# A minibinder for Stage II sporulation E

The surface this binder covers on Stage II sporulation E, from Actinomycetota, is mostly helical, mixes charged and hydrophobic side chains, and borders a proline-containing loop. The binder is an 88-residue helical miniprotein.

Target sequence: MAARRLLVNSGHDVNGVLAGLVAELAAQGGLAAPQAYRLRLAADEITTNIACHGYRGAPGVIDLGGYAAHGRVWLSIEDDAPPFDPRGHHPDPRLQAEPPLRAAGGLGLHLALTVVDEFGYEHVRGRNRNILVLHRERGGHRGATTDGGNDERYDRASRR

Starting binder sequence: MSTELIKEFIKELKDSPLSERAIKLLHALLYKYKKYYKKSKKPKHKKFVKALDSIENKIATQGEKYYGNRKKSKELLDEIEKVFDKYE

Backbone model:
Amino acid sequence: MAARRLLVNSGHDVNGVLAGLVAELAAQGGLAAPQAYRLRLAADEITTNIACHGYRGAPGVIDLGGYAAHGRVWLSIEDDAPPFDPRGHHPDPRLQAEPPLRAAGGLGLHLALTVVDEFGYEHVRGRNRNILVLHRERGGHRGATTDGGNDERYDRASRR
Amino acid sequence: MSTELIKEFIKELKDSPLSERAIKLLHALLYKYKKYYKKSKKPKHKKFVKALDSIENKIATQGEKYYGNRKKSKELLDEIEKVFDKYE
Repeated sequence: MAARRLLVNSGHDVNGVLAGLVAELAAQGGLAAPQAYRLRLAADEITTNIACHGYRGAPGVIDLGGYAAHGRVWLSIEDDAPPFDPRGHHPDPRLQAEPPLRAAGGLGLHLALTVVDEFGYEHVRGRNRNILVLHRERGGHRGATTDGGNDERYDRASRR
Repeated sequence: MSTELIKEFIKELKDSPLSERAIKLLHALLYKYKKYYKKSKKPKHKKFVKALDSIENKIATQGEKYYGNRKKSKELLDEIEKVFDKYE
């Protein structure tokens, strides 16, 4: 279980905080590098949308929560901006079938929702909650090397 | 799945060095094509998926070397374009 707070539109290092949390969750969940990259992309696009369109450039807080277990990684993104379900926001119905030509914000948000394994949205007690889920792929590793990663790395005296 | 959209996206991107966001979006598009063609049993599509997977991994592990670098950005875009031309 990991948590971080983003202070958006306030001059604070939002990018570094988000990158650190994603890297931590990816390592804990054994995500392959491309999966971690997609999780980061989805989180970046959602948090940018909240900062720019939800808070409209005014200072605001985004609360991040993360969990990795049983070959799955969850990332929650919560904010106090007006209700906004990303699944309903797109400029063109054709975006549902194919990616459009490059368009600011709209393309990125649409792609963000399609590159994770599951996406959920709810609005509870005055907060938006976006949930991203990735399932570990067969080629993924739980922070171990590809070889020599057997129990022998764990000294019996230390036990983990 | 139509390859015209990614070819137009690549053409637009060749005017300047790739930004971090542009590379992330490009990676996401490659993933969508890979996922779509993974369903096919055709040997040509299996090779296509393998080629896309290779580029996806390269971006995911080495992507920052492309940010703002005109020469490397062009090399990456040319590589992607070549893969789509070969297997489309």

All structures and binding effects here are computed, not measured. Each step edits the parent sequence, meaning the best design so far.

## Step 1: E8N and E56Y

Binder Glu8 makes no stable target contact, while Glu56, in helix 3, touches target Pro34 and forms a salt bridge with Arg38. The variant's predicted affinity comes out behind that of the parent sequence, which stays. Tyr56 keeps Pro34 and hydrogen-bonds to Arg38, but the binder shifts. Losing the charge pair may contribute, though neither edit is tested alone.

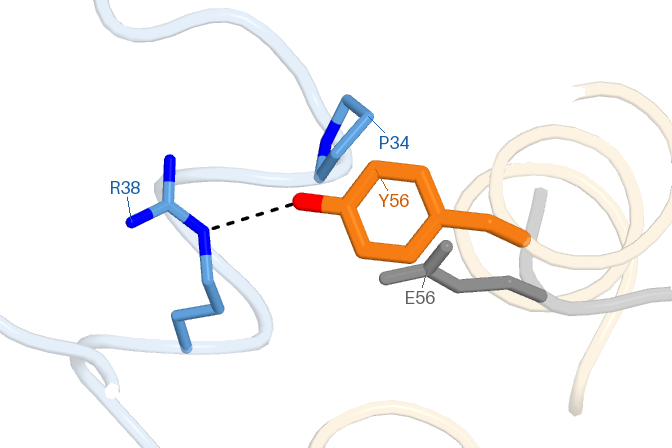
E56Y beside target Pro34 and Arg38, with the old side chain gray, the new one orange and target residues blue. Each close-up shows one of several predicted models, with close polar atoms joined by dashes; the text goes by what most predictions agree on, which may be fewer bonds.

## Step 2: H27M and E56D

Binder His27, in helix 2, lies against target Pro34, Tyr37 and Arg38, and Glu56 also meets Pro34 and Arg38. Swap in both edits and predicted binding weakens, so neither is kept. Met27 reaches only Tyr37, and the shorter Asp56 has no lasting contact. Thinner coverage of this target helix probably explains the loss.

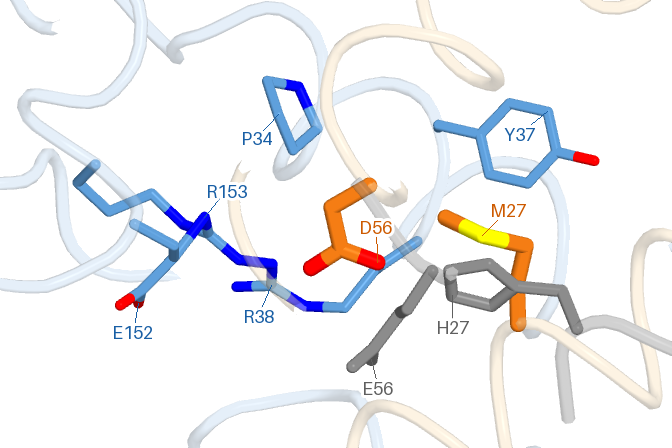
H27M and E56D with target Pro34, Tyr37 and Arg38.

## Step 3: K24Y and L29F

Binder Lys24 lies along target Tyr37 and Leu41, near Arg40, and pairs with Asp44. Binder Leu29 touches target Pro99 and Leu111. For this variant, predicted affinity is far lower, and the edits are dropped. The binder cannot be placed reliably, so its contacts are unknown. Lost charge and crowding by the rings are both possible causes.

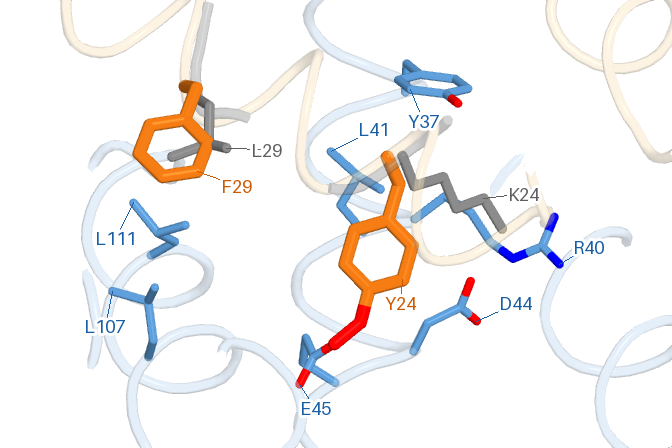
K24Y and L29F with target Tyr37, Leu41, Asp44 and Leu111.

## Step 4: L13Y and R21H

Binder Leu13 has no regular target partner, and Arg21 forms a salt bridge with target Glu45. Following the edits, the modelled complex is about equally stable, and the parent sequence stands. Tyr13 adds no contact, while His21 hydrogen-bonds to Glu45, which may substitute for the charge pair.

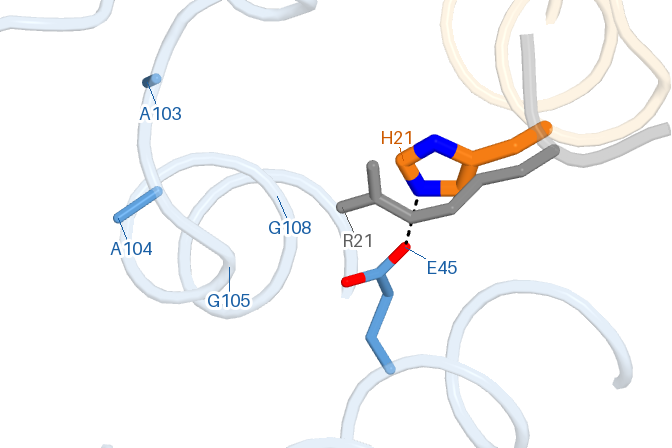
R21H with target Glu45, Ala104 and Gly105.

## Step 5: R21Q and K32R

Binder Arg21 pairs with target Glu45, and binder Lys32 rests on target Leu111. Set against the parent sequence, the variant's predicted affinity falls far behind, and it is discarded. No dependable binding geometry emerges, so contacts cannot explain the loss or assign it to either edit.

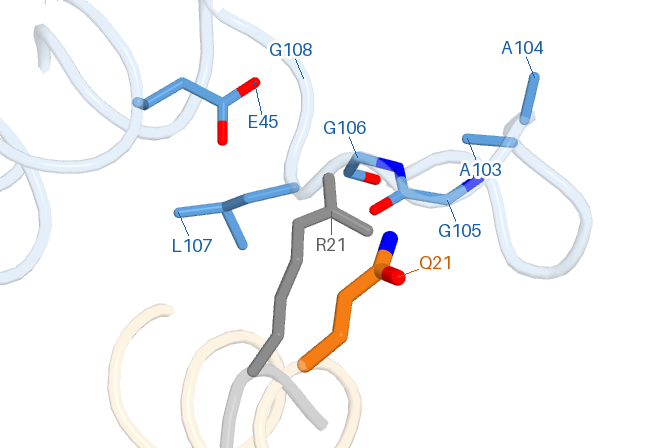
R21Q with target Glu45 and Ala103 through Gly108.

## Step 6: L5P and Y31F

Binder Leu5, in helix 1, touches target Glu98 and Pro99; binder Tyr31, in helix 2, touches target Arg38 and Val115. With these swaps the design ends up a stronger predicted binder and becomes the parent sequence. Pro5 leaves the interface, while Phe31 keeps both partners, perhaps suiting their nonpolar parts better without a hydroxyl. Either edit could be responsible. Binder Glu56 also loses its salt bridge, so that pair appears dispensable.

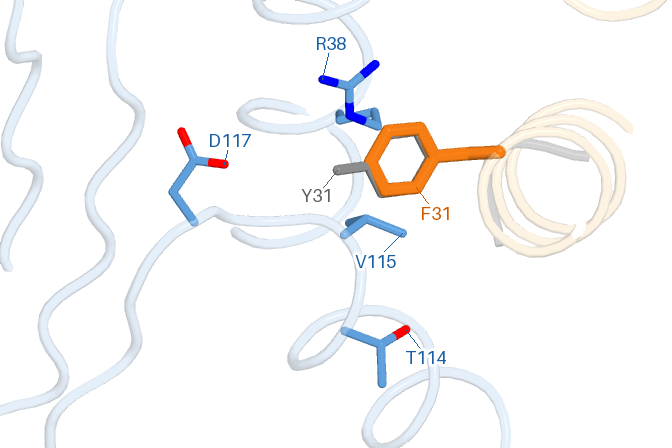
Y31F with target Arg38, Thr114 and Val115.

## Step 7: Y36H and N57I

Binder Tyr36 makes no lasting target contact, and Asn57 sits against target Pro34. Computed affinity is higher for this variant, and both edits carry forward. His36 remains off the interface and Ile57 only grazes Pro34, so the contacts do not explain the gain.

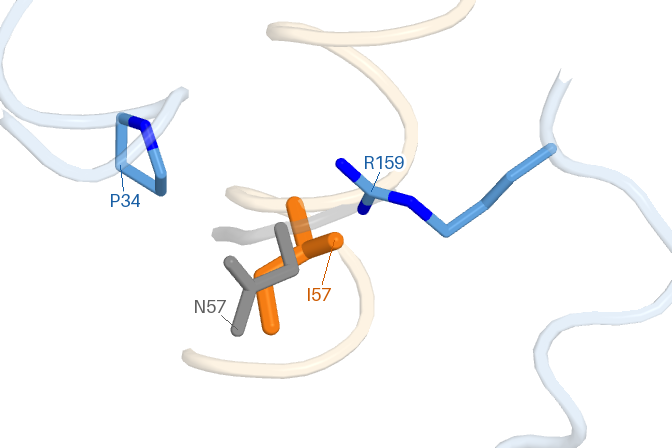
N57I with target Pro34 and Arg159.

## Step 8: L25Q and A60S

Binder Leu25 brushes target Leu41, Glu45, Gly108 and Leu111, while binder Ala60 nestles against target Ala33, Pro34 and Tyr37. After the edits, the complex is predicted to be less stable, and neither is kept. Ser60 retains its partners, Gln25 skims target Leu107 and Leu111, and the binder moves. Both edits bring polar groups near largely nonpolar surface, where shedding water is probably costly.

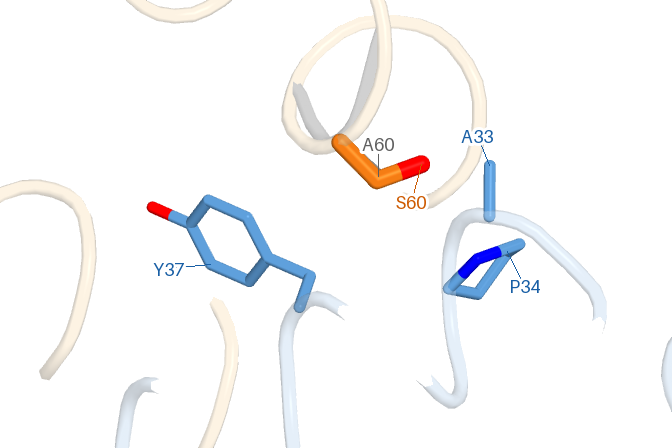
A60S with target Ala33, Pro34 and Tyr37, the old binder superimposed on the new pose.

## Step 9: K24H and F31Y

Binder Lys24 pairs with target Asp44 and touches Tyr37 and Leu41; binder Phe31 meets target Arg38 and Val115. The variant's expected affinity trails that of the parent sequence, which is retained. Both new residues preserve their packing, but His24 loses the salt bridge as the binder shifts. That loss is a plausible cause, as is restoring the hydroxyl removed in step 6.

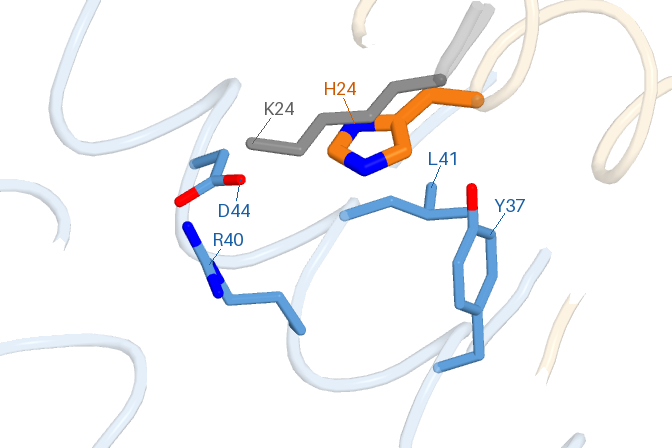
K24H with target Tyr37, Arg40, Leu41 and Asp44.

## Step 10: L25F and H27F

Binder Leu25 has only glancing contacts, including target Leu111, and binder His27 lies against target Tyr37 and Arg38. Swap in both phenylalanines and modelled binding strengthens, giving a new parent sequence. In a shifted pose, Phe25 settles onto Leu111 and Phe27 adds target Leu41 to its partners. Fuller hydrophobic packing is the likely reason, though each ring's share is unknown.

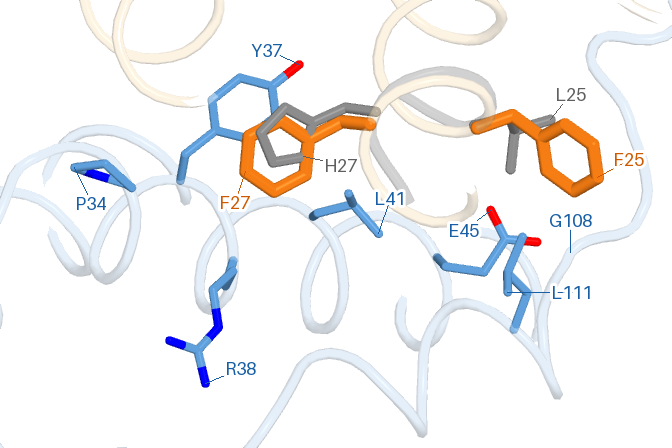
H27F and L25F with target Tyr37, Arg38, Leu41 and Leu111.

## Step 11: I23V and L29V

Binder Ile23 just reaches target Tyr37, and binder Leu29 rests on target Leu111. Predicted affinity for this variant is similar, so the parent sequence stays. Val23 still grazes Tyr37, while Val29 loses contact. New packing by binder Phe25 on target Leu101 and binder Phe27 on target Pro34 may compensate.

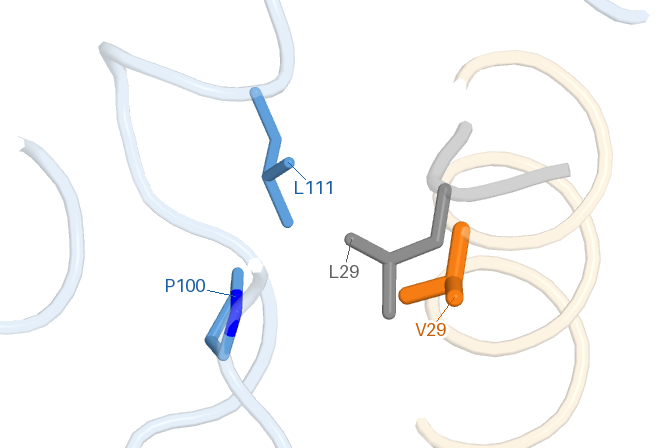
L29V with target Pro100 and Leu111.

## Step 12: I57E and K82E

Binder Ile57 now sits against target Pro34, while binder Lys82, in helix 4, has no target partner. Following the edits, the computed complex is about as stable, and they are not adopted. Glu57 still meets Pro34, presumably through its carbon stem, and Glu82 adds no contact. Binder Arg21 loses its salt bridge without evident cost.

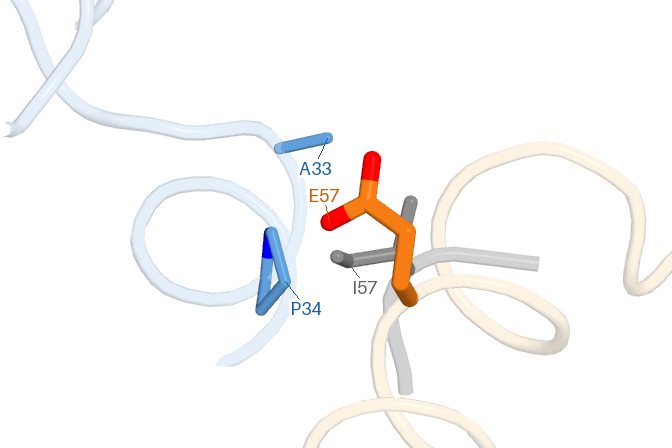
I57E with target Ala33 and Pro34.

## Step 13: E12Y and L13Y

Binder Glu12 lightly touches target Pro99 and Pro100, and binder Leu13 makes no stable contact. The variant's predicted affinity comes out even with that of the parent sequence, which remains. The binder shifts, Tyr12 covers both prolines and target Glu98, and Tyr13 hydrogen-bonds to Glu98. These added loop contacts seem to bring no net benefit.

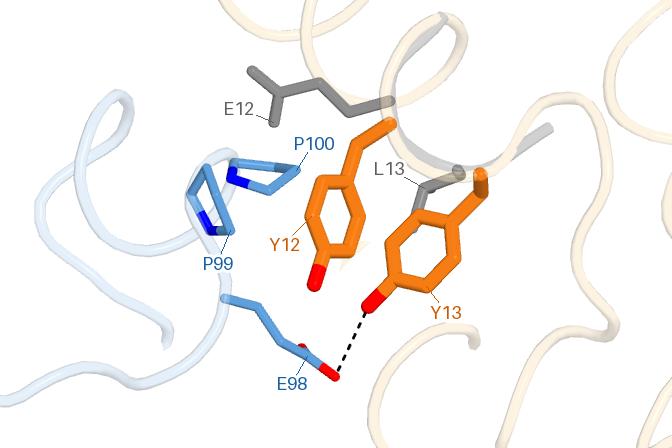
E12Y and L13Y with target Glu98, Pro99 and Pro100, the old binder superimposed on the new pose.

## Step 14: F9Y and L29Q

Binder Phe9 leans on target Pro100, and binder Leu29 on target Leu111. With these swaps the design is expected to bind much like the parent sequence, which is kept. The pose changes, leaving Tyr9 faintly touching target Leu101 and Gln29 skimming Leu111. Neither original contact appears essential.

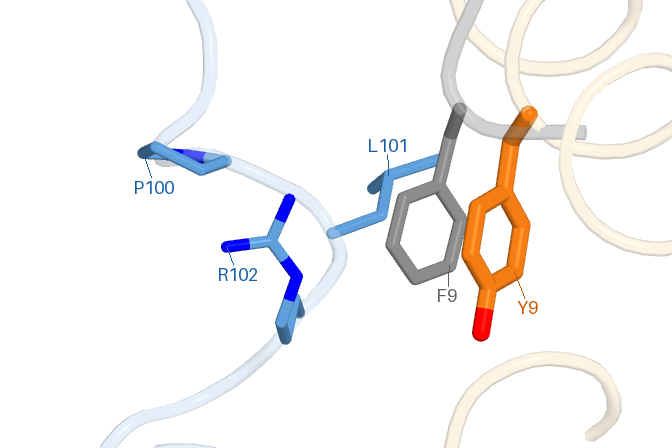
F9Y with target Pro100, Leu101 and Arg102.

## Step 15: E20A and R21L

Binder Glu20 sits near the like-charged target Asp44, and binder Arg21 pairs with target Glu45. This variant's predicted affinity is lower, and it is dropped. Ala20 makes no contact, and Leu21 lies against target Gly105 and Gly106 in a shifted pose. Removing a polar side chain near Glu45 may outweigh any relief of repulsion.

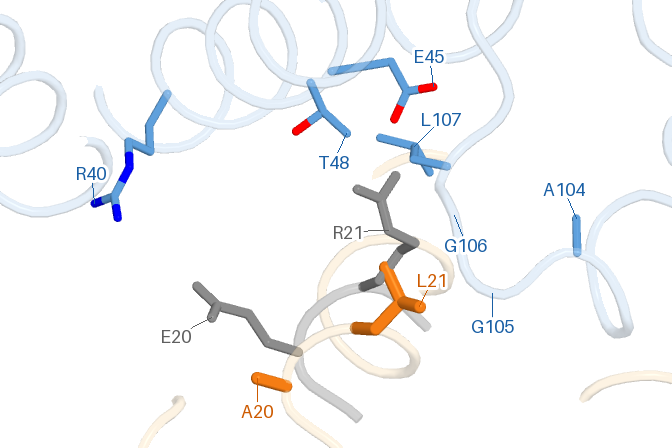
R21L and E20A with target Arg40, Glu45, Gly105 and Gly106.

## The resulting design

The best design comes from step 10 and carries L5P, L25F, H27F, Y31F, Y36H and N57I. It is predicted to bind far better than the start, with a confidently modelled interface.

Final binder sequence: MSTEPIKEFIKELKDSPLSERAIKFLFALLFKYKKHYKKSKKPKHKKFVKALDSIEIKIATQGEKYYGNRKKSKELLDEIEKVFDKYE

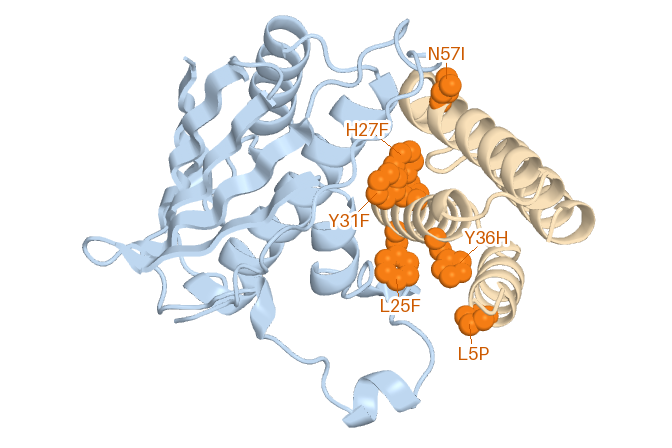
The final complex, with the target pale blue, the binder pale orange and side chains that differ from the start as orange spheres.

## What this target wants

The predictions favor a hydrophobic binder helix 2, with Phe25 and Ala28 on target Leu111, Phe27 across target Tyr37, Arg38 and Leu41, and Phe31 against target Arg38 and Val115. Binder helix 3 adds Ile59 on target Tyr37 and the small, nonpolar Ala60 against target Ala33, Pro34 and Tyr37.

Beside this patch, they favor binder Lys24 facing target Asp44, and arginine or histidine at binder position 21 facing target Glu45, although that salt bridge is not always needed. Binder positions 9, 12, 13 and 57 tolerate some change, and position 29 accepts valine or glutamine.

The predictions disfavor variants that replace binder Lys24 or Glu56, put glutamine or leucine at 21 or methionine at 27, or make 25 and 60 polar. L29F and K32R also warrant caution, since each accompanies a large predicted loss. Every edit comes paired with another, so these preferences for individual positions remain inferences.